The starting design is an 88-residue helical minibinder that lays its first helix along a DUF2891 family protein from Nostocales, with some support from its second helix. All structures and effects on binding described here come from computation, not experiment.

Target sequence: MQLEAIEIDVAIAAKFVQLVLNCINQEYPHNNIFWFASDEDIKPPRELTPAFYGCLDWHSTVHGHWLLARLARYFPDAEFQPTARQALTQTLTPEKIQGEINHFNRCPFFECPYGFSWLLQLATELREWNDSQGVVIGWEPLWFIL

Starting design: SDMETYNAYMFYAQGQAFHRYIRLMSRRTSSLDTLRWLRREVREEIAGNRALIAALPDSSLVKPASRAVLASAREVLREVEAAIRRNQ

Here is the predicted structure of the unmutated complex.
Amino acid sequence: MQLEAIEIDVAIAAKFVQLVLNCINQEYPHNNIFWFASDEDIKPPRELTPAFYGCLDWHSTVHGHWLLARLARYFPDAEFQPTARQALTQTLTPEKIQGEINHFNRCPFFECPYGFSWLLQLATELREWNDSQGVVIGWEPLWFIL
Amino acid sequence: SDMETYNAYMFYAQGQAFHRYIRLMSRRTSSLDTLRWLRREVREEIAGNRALIAALPDSSLVKPASRAVLASAREVLREVEAAIRRNQ
Repeated sequence: MQLEAIEIDVAIAAKFVQLVLNCINQEYPHNNIFWFASDEDIKPPRELTPAFYGCLDWHSTVHGHWLLARLARYFPDAEFQPTARQALTQTLTPEKIQGEINHFNRCPFFECPYGFSWLLQLATELREWNDSQGVVIGWEPLWFIL
Repeated sequence: SDMETYNAYMFYAQGQAFHRYIRLMSRRTSSLDTLRWLRREVREEIAGNRALIAALPDSSLVKPASRAVLASAREVLREVEAAIRRNQ
């Protein structure tokens, strides 16, 4: 797989997948700015943004998932493919995505514009993958952002 | 290293994600205030990439990624400027 200035073969892709898998479910350390209006808003990252709570911050968790989707799509026969799909399926449940929507509704400028651009990129990647290879269960709620 | 390759790839991918967002917004809004904000964001990205290219050693994997982001940003800037003209 060649992406303009950088060529990625299956061996490099496997290393990237492992880098992402090492962090996406690691809630701490965590370095995000959260807006709290009262004590009742103070919650761990996993409760605030239940899909994207790892990798030190929200946008790193999102672009990590984008990379899992991208590599699984472009290397369908790689040994990492089922593991990458499983990680995506575990994160992108309707309940966790609704939790993300609830957080955006409470904090509409959260991670805008750079983090939000990654959410759009993830949704786009999954939509293109679905259109080329059929429906992928559990990811449809994310398409609504498009 | 693997981390250097990862960082260069993600630097390039970030530019693409940002430019997709800018294109989407510029096509869907008629607000001149919003369009002028998008123009400023792209101009800042262009300036930042120019400075980064000038500062990086020729051996850096980020340098060619930054050049690609810069070329794409210039195309996106033209699109935002056209959107501004359409809405004046």

Near the start of helix 1, binder Y6, Y9, M10 and A13 cover a largely hydrophobic surface that includes target F16, W66, L67 and W118. Binder Y12 lies against the target's N-terminal loop. Farther along, binder F18, Y21 and L24 meet the target stretch from P113 to L120, joined by W37 and E41 of helix 2. Each round mutates the current lead, which at first is this design.

## Round 1: Y21V

Binder Y21, which rests against target P113, F116, S117 and L120, becomes valine. The modelled interaction gets weaker, and the starting design remains the lead. The variant cannot be placed reliably on the target, so its contacts are unknown, but valine is plausibly too short to cover the same patch as the ring.

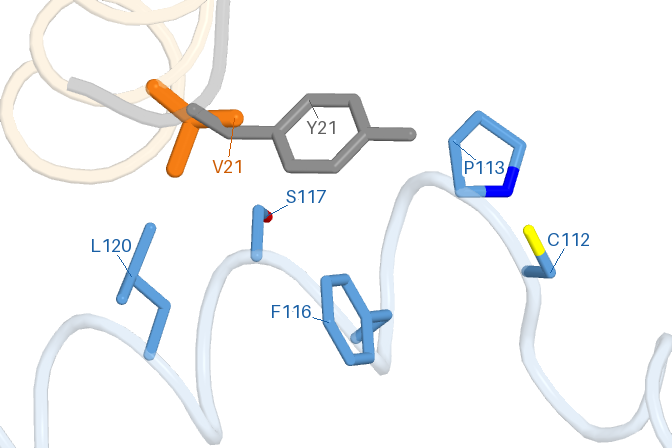
Y21V is shown with the old side chain in gray, the new one in orange, and target C112, P113, F116, S117 and L120 in blue. Each close-up shows one of several predicted models, with close polar atoms joined by dashes; the description keeps to bonds found in a majority of the models.

## Round 2: E41H

In binder helix 2, histidine replaces E41, a hydrogen-bond partner of target Y114. The modelled interaction strengthens, making this variant the current lead. H41 keeps the hydrogen bond and also lies against target P113. The gain probably comes from a ring that offers both a polar group and a flat face for the proline.

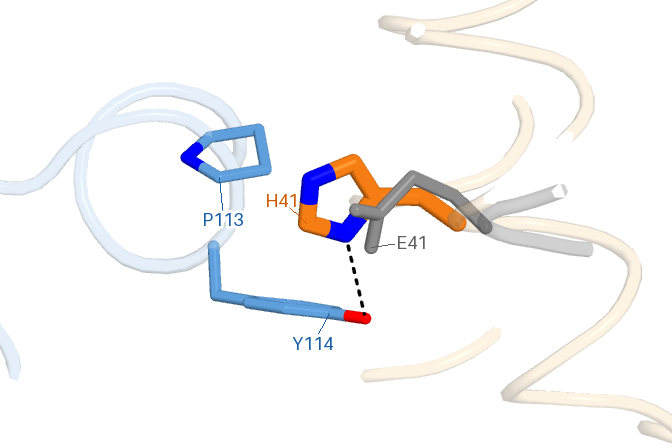
E41H is shown beside target P113 and Y114.

## Round 3: F18L

Binder F18 contacts target P113 and Y114 in the current lead and is mutated to leucine. The result is a weaker modelled interaction, so F18 stays. Leucine only grazes target S117, and target Y114 loses its hydrogen bond to binder H41 while gaining one to binder Q14. That rearrangement apparently cannot make up for the lost aromatic packing.

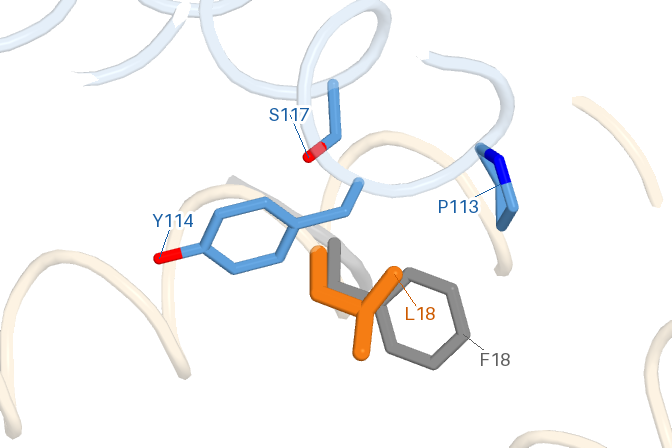
F18L appears with target P113, Y114 and S117.

## Round 4: M25R and P64K

This round pairs M25R in binder helix 1 with P64K in helix 3, where neither original residue has a lasting contact with the target. The modelled interaction gets stronger, and both mutations are carried forward. R25 still has no consistent partner, K64 brushes target A5, and binder Y12 gains contact with target L3. These small changes do not clearly explain the gain, and neither mutation can be credited alone.

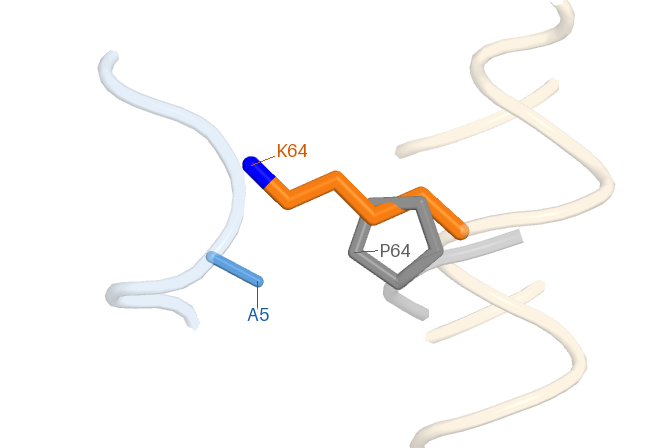
P64K is drawn next to target A5.

## Round 5: Q16W

Tryptophan replaces binder Q16, which makes only glancing contact with target Q121. The modelled interaction is about as strong as before, and the lead keeps Q16. The new ring reaches target M1, W66, R70 and Q121, and binder Y12 also picks up target M1. The cost of accommodating so large a group may offset the added contact.

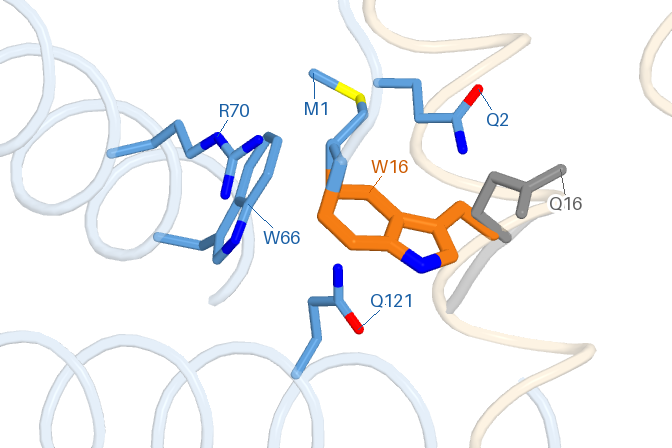
Q16W is shown among target M1, Q2, W66, R70 and Q121.

## Round 6: Y6V

Binder Y6 spans target F16, L19 and L67 and is changed to valine. This makes the modelled interaction much weaker, and the mutation is dropped. Valine reaches only target F16, while binder D2, M3 and Y9 lose their packing against target K15, L19 and F16, respectively. The tyrosine likely helps seat this whole end of the helix.

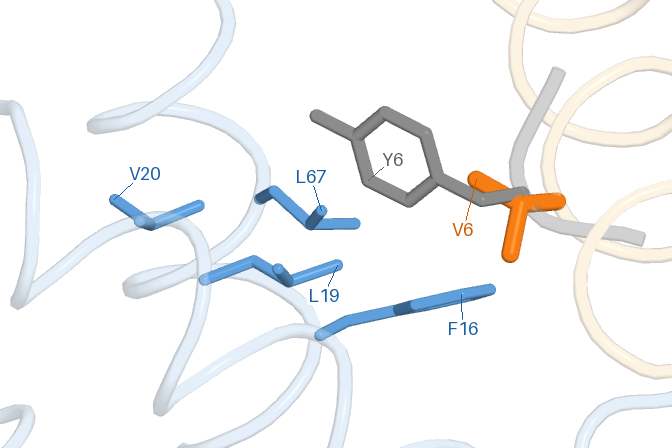
Y6V appears with target F16, L19, V20 and L67.

## Round 7: Q14R

Binder Q14, which lies against target W118, becomes arginine. The modelled interaction is essentially unchanged, and the current lead stands. Arginine meets the same tryptophan and finds no new partner, which suggests that either side chain can supply this contact and that the charge adds little.

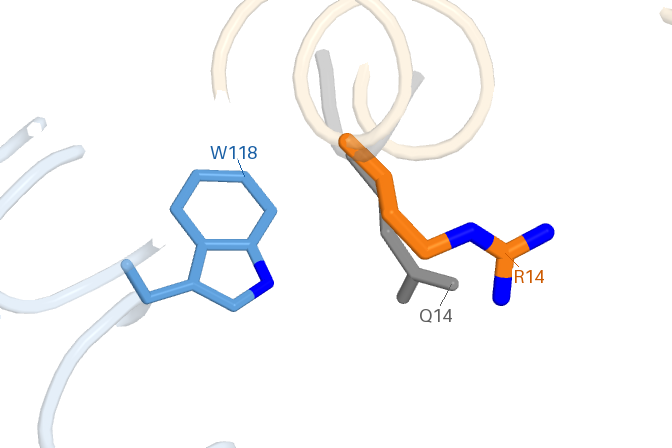
Q14R is drawn beside target W118.

## Round 8: M10E

Glutamate replaces binder M10, which sits among target H63, W66, L67 and W118. The modelled interaction weakens sharply, so methionine is retained. E10 keeps only target H63, although binder Y6 gains contact with target V20 and H63. A carboxylate is costly to remove from water and is probably a poor match for this mostly nonpolar pocket.

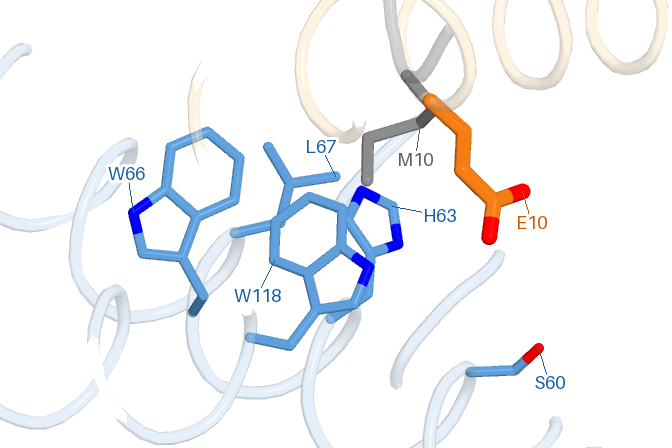
M10E is shown with target S60, H63, W66, L67 and W118.

## Round 9: Y12L

Binder Y12, in contact with target L3, is mutated to leucine. The modelled interaction becomes much stronger, and this variant takes over as the lead. L12 touches both M1 and L3 of the target. Binder A8 now meets target I6, and binder Q16 forms hydrogen bonds to target Q121 and the backbone of target M1. Binder M3 and Y9 lose contact with target L19 and F16, respectively. The smaller hydrophobic side chain seems to let the target's N-terminal loop settle more closely against the helix.

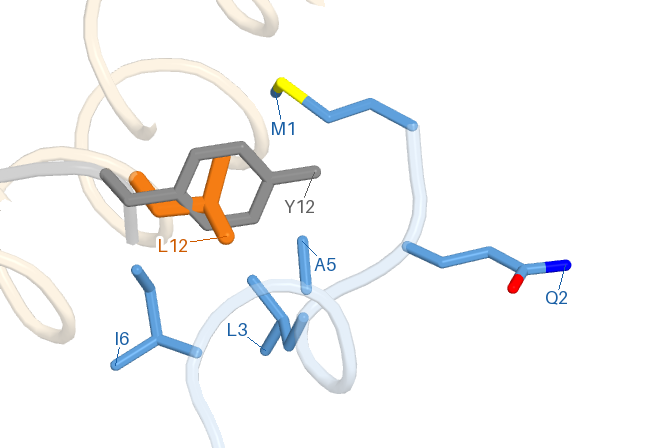
Y12L appears with target M1, Q2, L3, A5 and I6.

## Round 10: L12E

Binder L12, now resting on target M1 and L3, becomes glutamate. A weaker modelled interaction follows, and leucine stays. E12 contacts target L3, E4 and A5 and hydrogen-bonds to the backbone of target E4, A5 and I6. However, it does not touch target M1, binder Q16 loses its hydrogen bonds, and binder A13 leaves target W118. The new polar contacts may hold the loop in a less favorable arrangement.

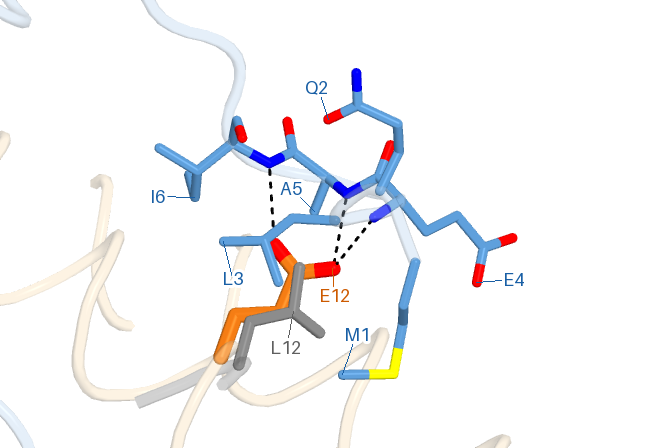
L12E is shown along the target segment from M1 to I6.

## Round 11: D2L

Leucine replaces binder D2, which forms a salt bridge with target K15. The strength of the modelled interaction hardly moves, and the lead retains D2. Leucine lies against target K15 and F16, so nonpolar contact may roughly compensate for the lost charge pair.

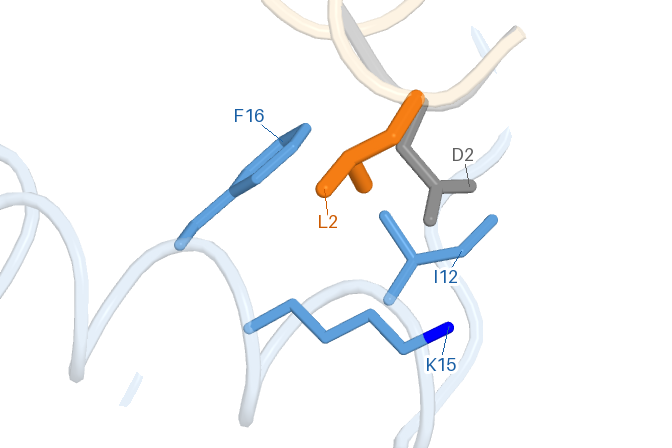
D2L is drawn with target I12, K15 and F16.

## Round 12: Y21F

Binder Y21, touching target P113, F116 and S117 in the current lead, loses its hydroxyl to become phenylalanine. The modelled interaction stays about level, and tyrosine is kept. Phenylalanine has the same partners. Taken with Y21V, this suggests that the aromatic ring matters and the hydroxyl is dispensable.

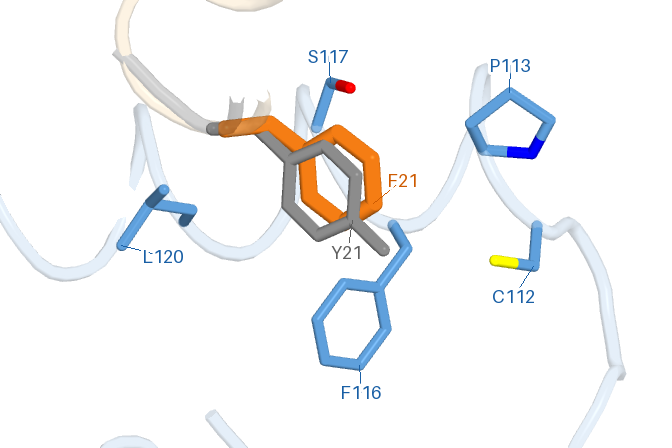
Y21F appears with target C112, P113, F116, S117 and L120.

## Round 13: Y9K

Binder Y9 bridges target loop residues L3, I6 and I8 and target helix residues W66 and L67, and is changed to lysine. The modelled interaction is far weaker, leaving the lead as it was. No dependable bound arrangement emerges, so the lysine's contacts cannot be described. A flexible, charged side chain is presumably a poor substitute for a ring in such hydrophobic surroundings.

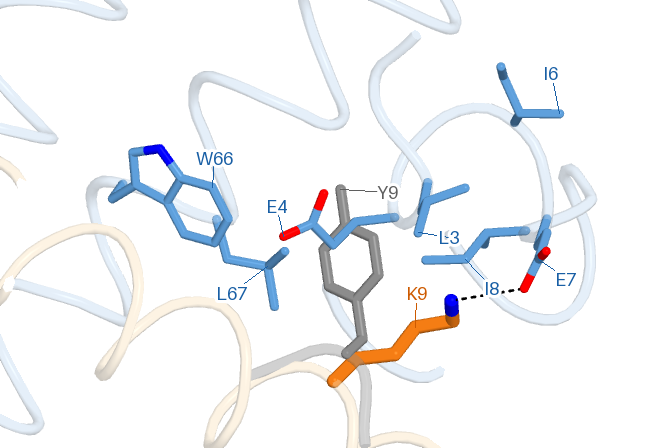
Y9K is shown with target L3, E4, I6, E7, I8, W66 and L67.

## Round 14: M10F

Phenylalanine takes the place of binder M10 among target H63, W66, L67 and W118. The modelled interaction gets weaker, and the mutation is set aside. The ring keeps only target H63 and W118, and binder T5, Y6 and A13 lose contact with target F16, L67 and W118, respectively. Together with M10E, this implies that the pocket prefers a side chain that is flexible as well as nonpolar.

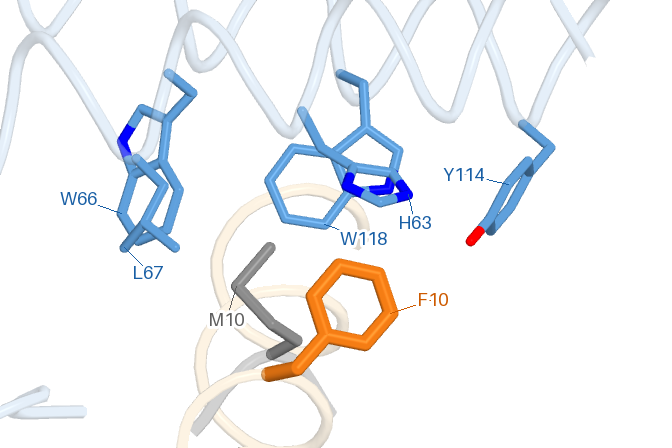
M10F is drawn among target H63, W66, L67, Y114 and W118.

## Round 15: L12K

Lysine replaces binder L12 at its contact with target M1 and L3. The modelled interaction weakens greatly, so the lead keeps leucine. K12 touches only target L3. Binder Q16 loses its hydrogen bonds, as does binder K64 with the backbone of target A5, though binder Y21 regains target L120. Since tyrosine, glutamate and lysine all trail leucine, the loop appears to favor a medium-sized nonpolar group here.

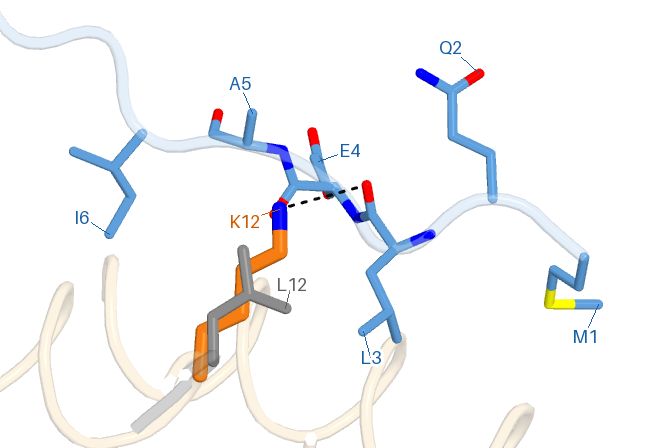
L12K appears beside target residues M1 through I6.

## Round 16: A8K

Binder A8, which sits against target I6, is mutated to lysine. The modelled interaction comes out much weaker, and alanine is retained. Lysine only skims target I6, and binder L12 shifts from target L3 to I6. Binder T5 loses target F16, and binder K64 loses its hydrogen bond to target A5. The long, charged side chain probably displaces a loop that fits closely over alanine.

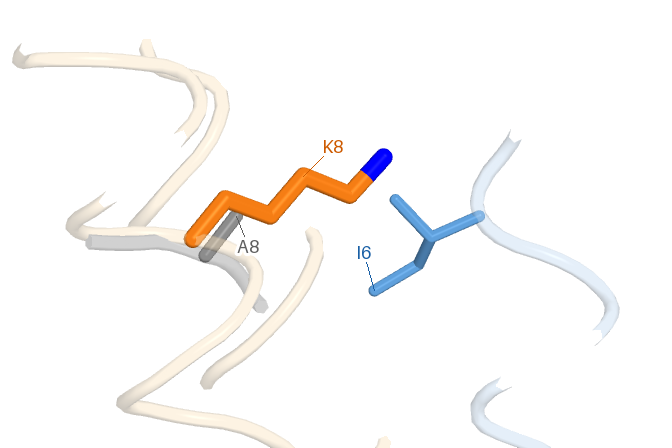
A8K is shown next to target I6.

## The final design and what the target favors

The best design is the lead from round 9, which carries Y12L, M25R, E41H and P64K. Its modelled interaction is much stronger than that of the starting design, and its interface is predicted with confidence.

Final design: SDMETYNAYMFLAQGQAFHRYIRLRSRRTSSLDTLRWLRRHVREEIAGNRALIAALPDSSLVKKASRAVLASAREVLREVEAAIRRNQ

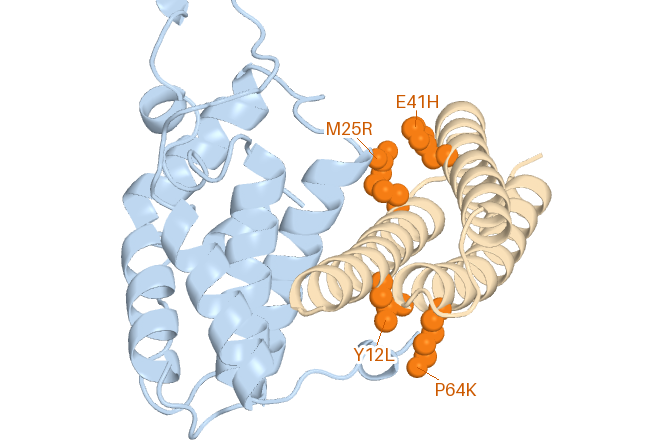
The whole final complex is shown with the target in pale blue, the binder in pale orange, and side chains that differ from the start as orange spheres.

The predictions favor a binder whose first helix presents a closely fitted hydrophobic face. Binder Y6 and Y9 supply rings for the surface around target L67, and a flexible, nonpolar M10 fits among target W66, L67 and W118. Around target P113 and Y114, the preference is for aromatic residues at binder positions 18 and 21, with tyrosine or phenylalanine serving at 21, and for histidine over glutamate at 41.

Along the target's N-terminal loop, the favored binder residues are a small alanine at 8 and a leucine at 12, accompanied by hydrogen bonds from binder Q16 and K64 to the loop's backbone. Binder positions 2, 14 and 16 tolerate the substitutions tried, with no predicted gain even from added contacts. The predictions argue against charge at binder positions 8, 9, 10 and 12, against smaller aliphatic replacements for the rings at 6, 18 and 21, and against bulky rings at 10 and 12.